Interviewer: This site on an IS110 family transposase mixes nonpolar side chains and exposed strand backbone with acidic and basic groups. How does a nanobody cover such a surface while giving the polar atoms partners to replace water?

The target sequence: MEKNNITIGMDLGDQSHIVVVLDKTGEEIEMGSIRNTENSLRKFFSRYKSPTVAIEAGTHSPWISRLLNEIGCTVYVGNPRKLRIIWDSYEKSDKRDARILAMVCRVEPRLL

The starting nanobody: QVQLQESGGGLVQAGGSLRVSCAASGRTISDLNMAWFRQAPGKEREFLAAMFWDRGTFYGDSVRGRFTISRDYAKNSVDLQLDGLRPEDTAVYYCAAGDLDTPVTSAESVDYWGQGTQVTVSS

Computed backbone of the complex, before any changes:
């Protein structure tokens, strides 16, 4: 409940999603792997008060974005590959992609 | 329902190495997210490394490149190899675990804690 101004980046997968959680100062405070089910997503996101969430565009992003909007999140859909070039990061990893989404969402969501 | 027991702590000189282990009982580590934290005197617990059930390993920024987390399924244990130790690494090292979907990368999210093992690094 006390986690205000939370920004979350999600790198979507078929079985699970990698999440990176940033606090109001942009510090990474949590990361995790969430099963690709509505119940697991609801449970995870209930830990935060109205977070801003950036998710990777893909097969699951339409239904996940609808679910997250339903539970009170502000959702952006973006492409972490383009952002890796801007953020000077060429290493491919699910955690780095989730972190990039969260960082851009926090600083300048219009880039998403 | 999960018990975690750390071992392998001790005294080591700066620049040295040490391996700490966390044996889990009650559940198989293949069904848990596992992590290591440390707590230096007067400080809050600091996340060091995590091993997620489906996605491999993640490291805190302060220890990336020096510490390595690994699993031993036969012993149902998770180990942390501590290399390049410095006096500021002196702390109690804690094993942590969580059910699936639990982040385990912040102390507030941890479901199960071990008792801790002391690591002391002398100059």
């Amino acid at each position: 409940m006390e986690k205000n101004n939370i920004t979350i980046g999600m790198d979507l997968g078929d079985q699970s999603h990698i999440v990176v959680v940033l606090d109001k100062t942009g510090e990474e405070i949590e990361m995790g792997s969430i099963r690709n089910t509505e119940n697991s997503l609801r449970k995870f996101f209930s830990r935060y008060k109205s977070p801003t969430v950036a998710i990777e565009a893909g097969t699951h992003s339409p239904w996940i974005s609808r679910l997250l909007n339903e539970i009170g999140c502000t959702v952006y859909v973006g492409n972490p590959r383009k952002l890796r070039i801007i953020w000077d990061s060429y290493e491919k990893s699910d955690k780095r992609d989730a972190r990039i989404l969260a960082m851009v969402c926090r600083v300048e969501p219009r880039l998403l | 329902q999960v018990q975690l027991q750390e071992s392998g702590g001790g005294l080591v000189q700066a620049g040295g190495s040490l391996r700490v282990s966390c044996a889990a009982s009650g559940r198989t580590i293949s069904d848990l997210n596992m992590a290591w934290f440390r707590q230096a005197p007067g400080k809050e617990r600091e996340f060091l490394a995590a091993m997620f059930w489906d996605r491999g390993t993640f490291y805190g920024d302060s220890v990336r490149g020096r510490f390595t987390i690994s699993r031993d399924y036969a012993k149902n244990s998770v180990d942390l190899q501590l290399d390049g130790l410095r006096p500021e690494d002196t702390a109690v090292y804690y094993c942590a675990a969580g059910d699936l979907d639990t982040p385990v990368t912040s102390a507030e999210s941890v479901d199960y804690w071990g008792q801790g093992t002391q690591v002391t690094v002398s100059s």

Designer: We can follow substitutions, comparing each trial with the parent sequence, the best design up to that point. All structures and outcomes here are predicted by a model, with no experimental test behind them. Numbering runs sequentially along each chain and follows no antibody scheme.

Interviewer: What does D54L do in CDR2?

Designer: Its predicted effect is neutral, and the parent sequence stays. Asp54 hydrogen-bonds to target Ser16 and Ser33, whereas leucine rests against target Gln15. Extra packing by binder Trp53, Arg55 and Asp101 may offset the lost bonds.

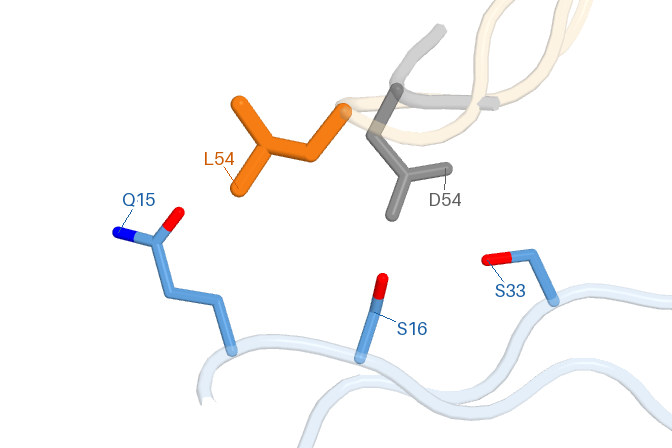
D54L beside target Gln15, Ser16 and Ser33, with the old side chain gray, the new one orange and target residues blue. Only one of the repeated predictions is pictured each time, with dashes for its possible hydrogen bonds; the text counts only contacts that most of the models share.

Interviewer: And P103D with T105V, in CDR3?

Designer: The predicted effect is negative. Pro103 lies against target Glu30, Phe44 and Arg47, and Thr105 hydrogen-bonds to the backbone of target Met31. The variant has no reliable placement. A charge near that phenylalanine could be costly, as could losing the threonine hydroxyl.

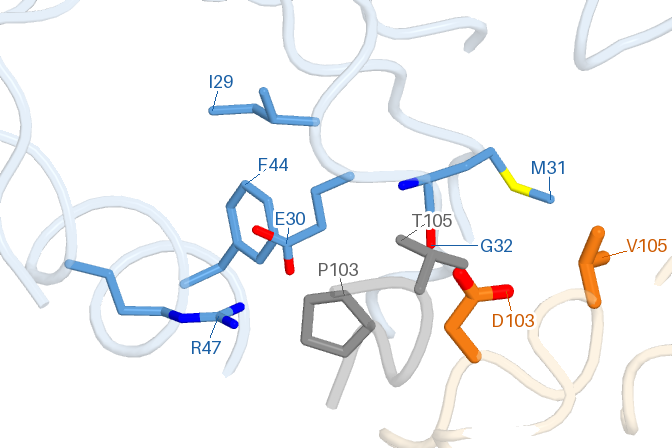
P103D and T105V with target Glu30, Met31, Phe44 and Arg47.

Interviewer: What about F52Y and R55Y together?

Designer: That pair has a negative predicted effect. In CDR2, Phe52 covers the target strand from Met31 to Ser33, while Arg55 hydrogen-bonds to target Ser16 and forms a salt bridge with Asp94. Tyrosine cannot supply that charge, a possible cause, but the new arrangement is uncertain.

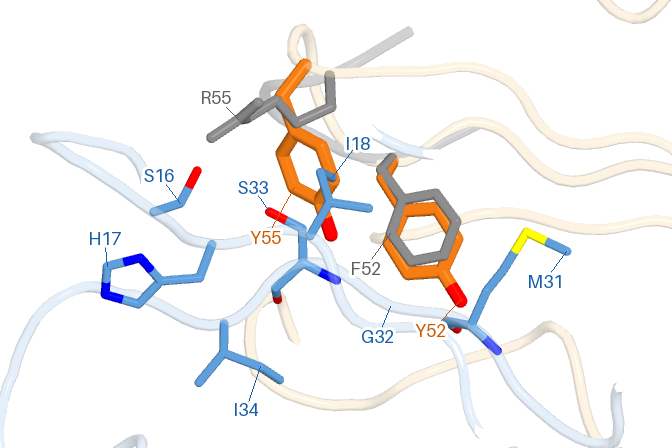
F52Y and R55Y, overlaid on the earlier design's pose, near target Ser16, Ile18, Met31 and Ser33.

Interviewer: How does F52L fare with D101T?

Designer: It is predicted to be negative. Asp101, in CDR3, pairs with target Arg35 and hydrogen-bonds to its backbone and to target Ser40. Threonine removes the charge, and leucine removes the flat ring of Phe52. Either could explain why the model finds no clear docking.

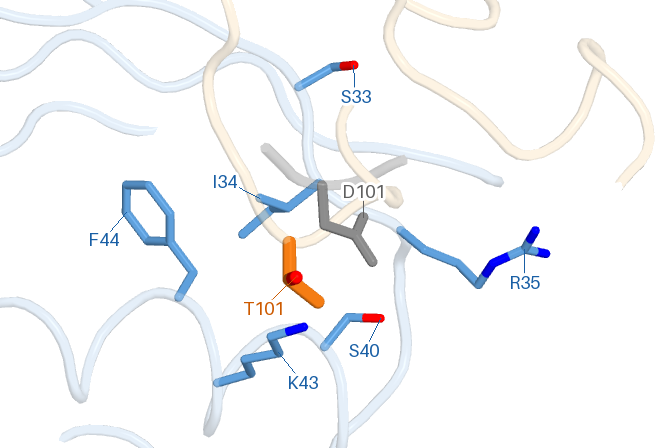
D101T with target Ile34, Arg35 and Ser40.

Interviewer: What comes of F58Y and D99E?

Designer: A large positive predicted effect, so both enter the parent sequence. Tyr58, in CDR2, keeps the ring's packing against target Met31 and Lys95 and adds a hydrogen bond to target Asp94. Position 99, in CDR3, has no consistent target contact before or after. The hydroxyl is the visible explanation, but Glu99 might influence the loop, so neither gets sole credit.

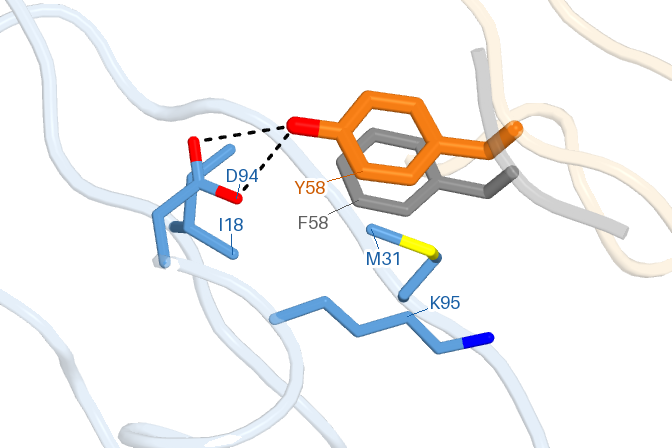
F58Y with target Met31, Asp94 and Lys95.

Interviewer: On that sequence, what does R55N do?

Designer: The predicted effect is strongly negative. Arg55 reaches the target's Ser16 backbone, lies along Ile18 and pairs with Asp94. Asparagine is short and neutral, probably unable to span those partners, and the model cannot place the variant confidently.

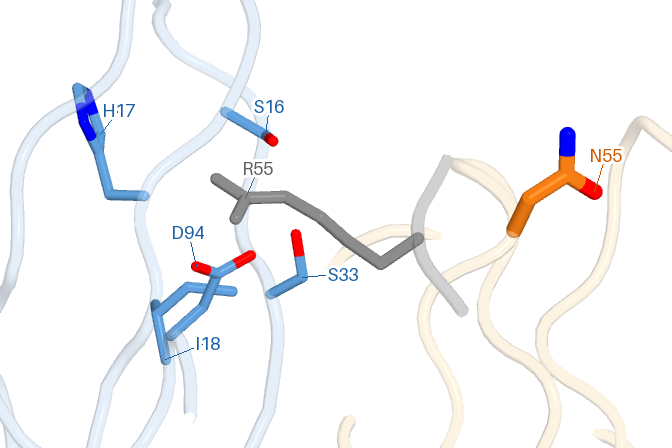
R55N with target Ser16, Ile18 and Asp94.

Interviewer: And R55G combined with L100I?

Designer: Strongly negative in the prediction, with no dependable pose. Glycine deletes the whole arginine side chain, and isoleucine changes the branching where CDR3's Leu100 meets target Arg35. Given R55N, losing arginine may be enough to explain it.

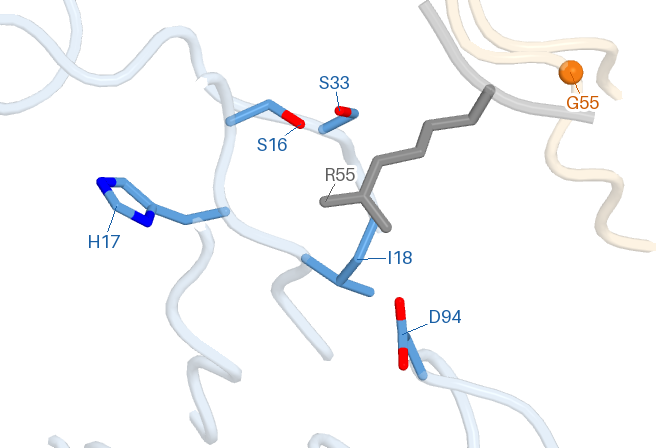
R55G with target Ser16, Ile18 and Asp94.

Interviewer: What happens with D54E and D101N?

Designer: They have a large negative predicted effect. Glutamate lengthens the side chain bonded to target Ser16 and Ser33, and asparagine neutralizes the partner of target Arg35. The earlier tolerance of D54L makes the lost charge a suspect, but the complex is too uncertain to tell.

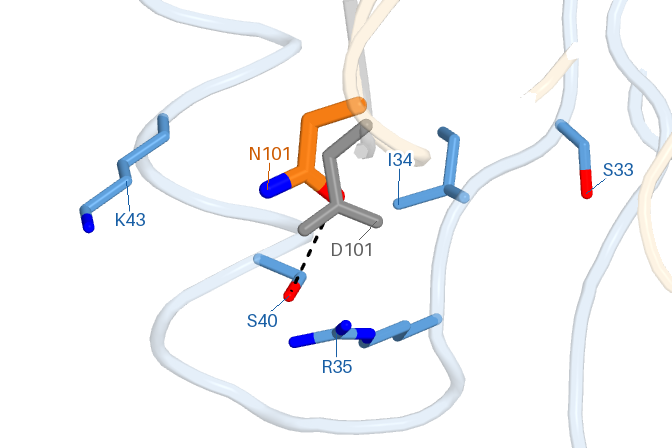
D101N with target Arg35, Ser40 and Lys43.

Interviewer: How about F52Q with S106F?

Designer: Here the predicted effect is sharply negative. Glutamine puts a flexible polar group where Phe52 covers the target strand, and phenylalanine cannot keep the hydrogen bond from CDR3's Ser106 to target Glu30. No convincing pose emerges, and both may contribute.

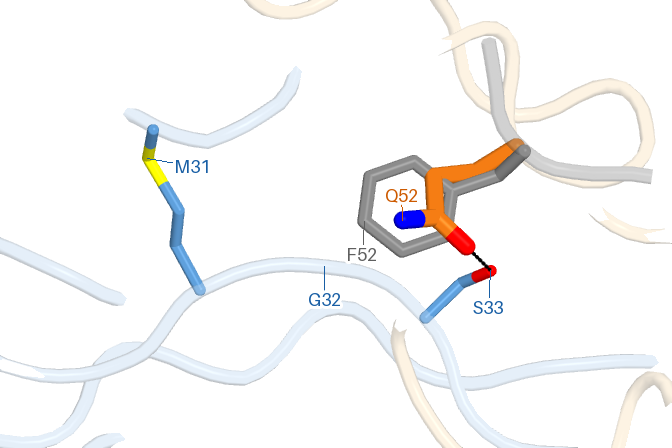
F52Q with target Met31, Gly32 and Ser33.

Interviewer: And the trial of P103V and E108S?

Designer: It comes out strongly negative in the model. In this parent sequence, CDR3's Glu108 has no lasting target contact, so suspicion falls on Pro103, whose ring may both fit against target Phe44 and stiffen the loop. The variant's placement is unresolved.

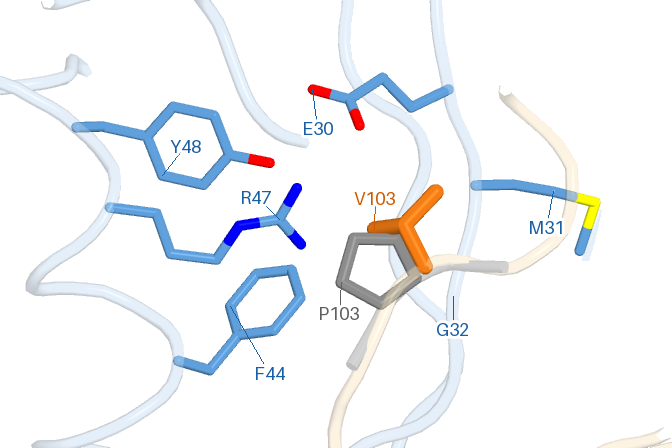
P103V with target Glu30, Phe44 and Arg47.

Interviewer: What does L100W do alone?

Designer: Its predicted effect is large and negative. Leu100 leans on target Arg35, which binder Asp101 also engages. A bulky indole may crowd that arrangement, although there is no trustworthy pose to show a clash.

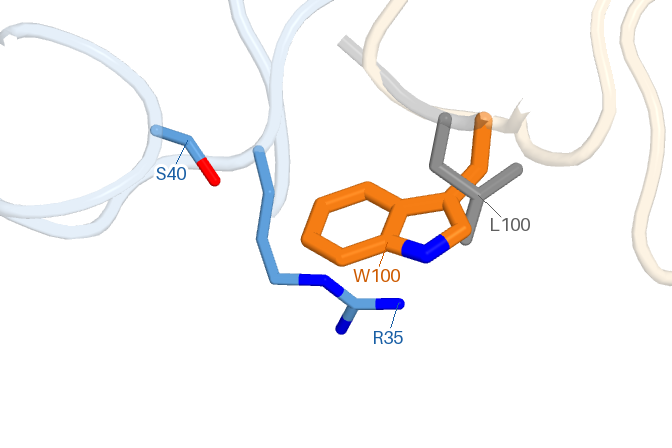
L100W with target Arg35 and Ser40.

Interviewer: What about L32Y and W53F?

Designer: The predicted effect is positive, and both are carried forward. Binder position 32, in CDR1, makes no steady target contact as either residue. Phe53, in CDR2, keeps tryptophan's packing against target Arg35 with a smaller ring, and the backbone of binder Leu100 gains a hydrogen bond to target Lys43. The loops may settle differently, through either substitution.

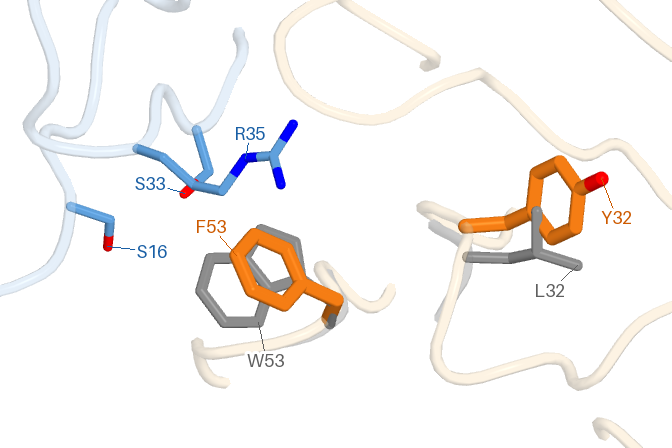
L32Y and W53F with target Ser16, Ser33 and Arg35.

Interviewer: How do R55G and L100I behave on this new parent sequence?

Designer: Again the predicted effect is strongly negative, without a settled pose. Before the change, Arg55 still joins target Ser16, Ile18 and Asp94, and Leu100 touches target Arg35 and Lys43. The newer substitutions apparently do not compensate for disturbing them.

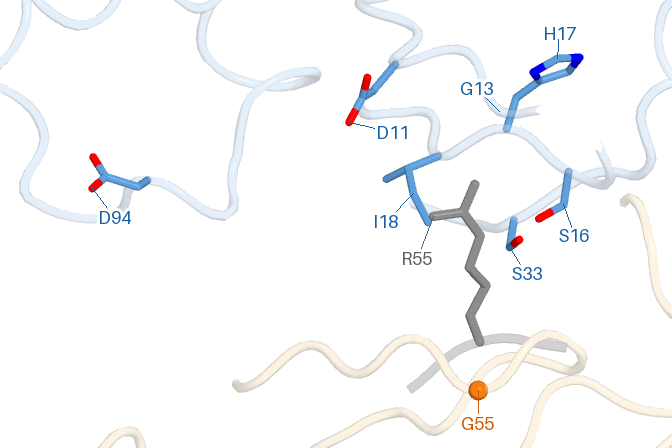
R55G with target Asp11, Ser16, Ile18 and Asp94.

Interviewer: And R55S with P103H?

Designer: A large negative effect is predicted. Serine lacks the length and charge to pair with target Asp94, and histidine replaces compact proline beside target Phe44 and Arg47. Both are plausible causes, though the model offers no firm geometry.

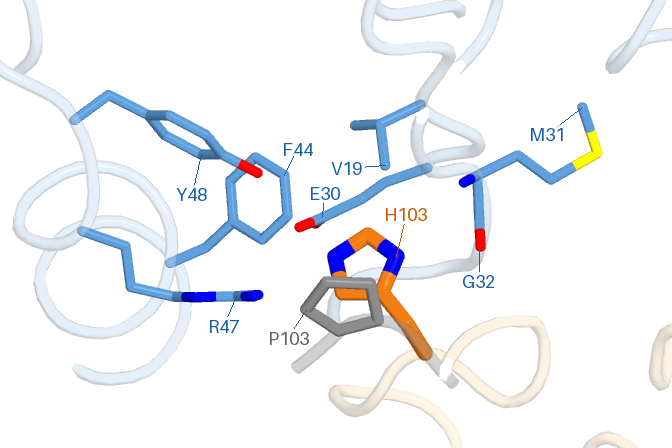
P103H with target Glu30, Phe44, Arg47 and Tyr48.

Interviewer: What follows from F53D and Y58S?

Designer: Their predicted effect is negative. Phe53 packs against target Arg35, and Tyr58 against target Met31 and Lys95; their replacements only graze target Ser16 and Met31, respectively. Binder Asp54 and Leu100 also lose hydrogen bonds. New contacts with target Ser33 seem insufficient to replace the aromatic surface.

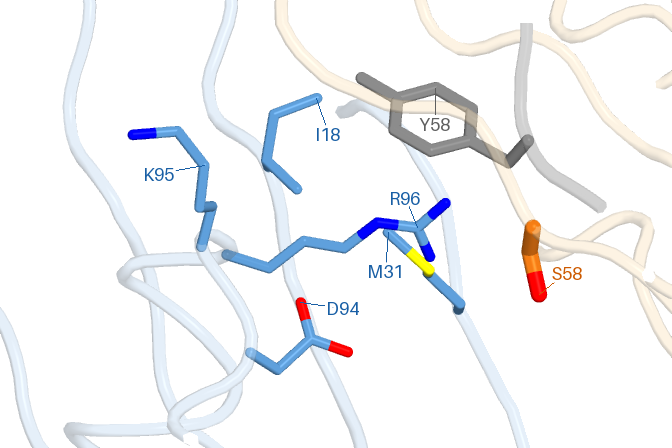
Y58S with target Met31, Asp94 and Lys95.

Interviewer: What does G56N do in CDR2?

Designer: It is negative in the prediction. Gly56 has no regular target contact, and asparagine merely brushes target Ile18 and Ser33. Meanwhile, neighboring Arg55 loses its hold on target Ser16 and Ile18. Glycine may provide the room or backbone shape that positions the arginine.

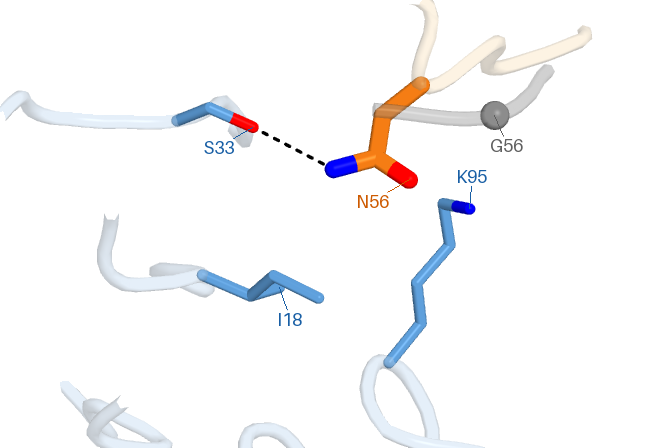
G56N with target Ile18, Ser33 and Lys95.

Interviewer: And F52I with S109E?

Designer: The predicted effect is strongly negative. Ile52 meets target Ile18 instead of the Met31 to Ser33 strand. In CDR3, Ser109 only skims target Glu30 and Arg47; glutamate gains a salt bridge to Arg47 but sits near the like charge of Glu30. Hydrogen bonds shift elsewhere too. Lost strand packing, repulsion or both may outweigh the gains.

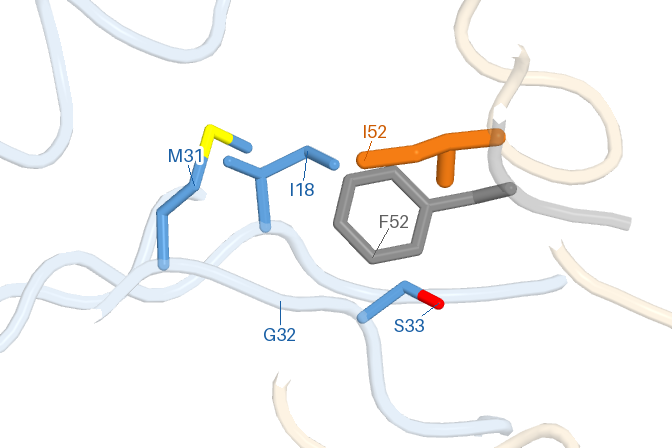
F52I with target Ile18, Met31, Gly32 and Ser33.

Interviewer: What about S106E?

Designer: That substitution has a large negative predicted effect. Ser106 hydrogen-bonds to target Glu30, and glutamate would confront that acid with another. The variant cannot be placed reliably, but a need for a small hydrogen-bond donor would also fit the trial containing S106F.

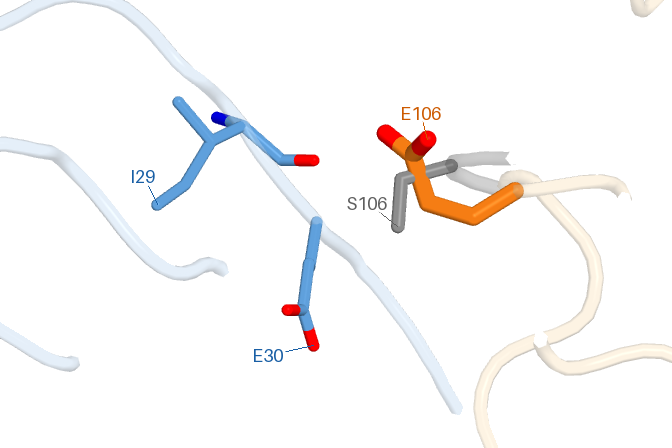
S106E with target Ile29 and Glu30.

Interviewer: And T102R, in CDR3?

Designer: The predicted effect is positive, and it joins the parent sequence. Thr102 lightly contacts target Lys43, Phe44 and Arg47. Arg102 sits near the like charge of Arg47, which does not explain the gain. Elsewhere, binder Asn33 and Arg55 gain hydrogen bonds to the target backbone and binder Phe52 reaches target Ile18, while binder Phe53, Asp54 and Arg55 lose some contacts. The benefit may be indirect.

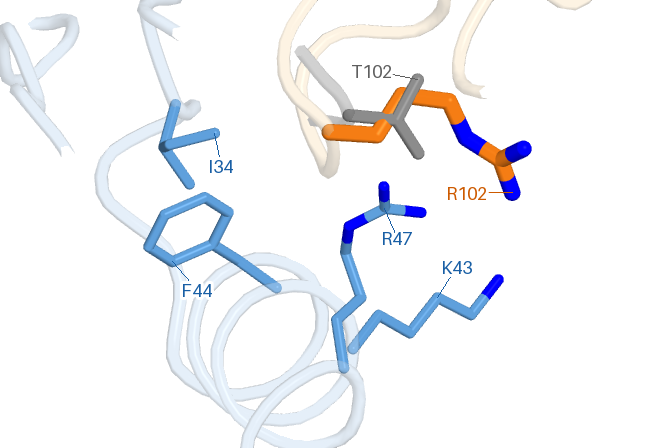
T102R with target Lys43, Phe44 and Arg47.

Interviewer: Which design is best overall?

Designer: The one carrying L32Y, W53F, F58Y, D99E and T102R. Against the start, their combined predicted effect is strongly positive, though confidence in the modelled interface is moderate.

Its sequence: QVQLQESGGGLVQAGGSLRVSCAASGRTISDYNMAWFRQAPGKEREFLAAMFFDRGTYYGDSVRGRFTISRDYAKNSVDLQLDGLRPEDTAVYYCAAGELDRPVTSAESVDYWGQGTQVTVSS

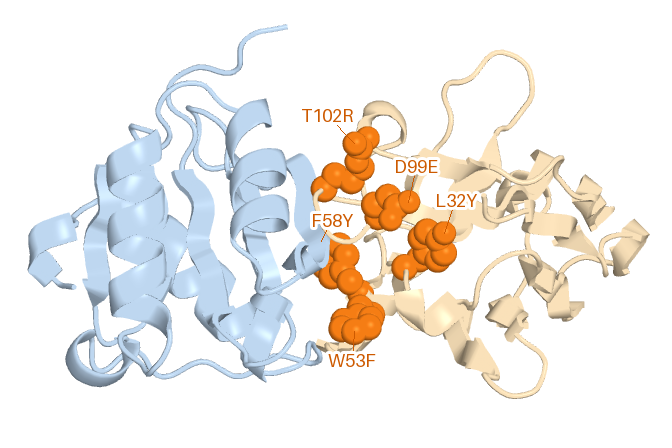
The whole final complex, with the target pale blue, the binder pale orange and side chains that differ from the start as orange spheres.

Interviewer: So what does this target want from a binder?

Designer: In CDR2, the predictions favor a long, positively charged side chain at 55, with glycine beside it at 56. In the final model, Arg55 pairs with target Asp11 and Asp94. They also favor aromatic rings: Phe52 over the target's Met31 to Ser33 strand, Phe53 next to it, and Tyr58 against target Met31 and Lys95, now hydrogen-bonded to target Glu28. The evidence for those rings comes from paired substitutions.

In CDR3, they favor leucine at 100 against target Arg35, and a small hydroxyl at 106 facing target Glu30. Paired trials also support proline at 103 against target Phe44, threonine at 105 bonded to the target's Met31 backbone, and an acid at 101, whose final salt-bridge partner is target Lys43.

The predictions argue against replacing Arg55, stripping the CDR2 rings, putting asparagine at 56 or tryptophan at 100, and bringing an acid up to target Glu30.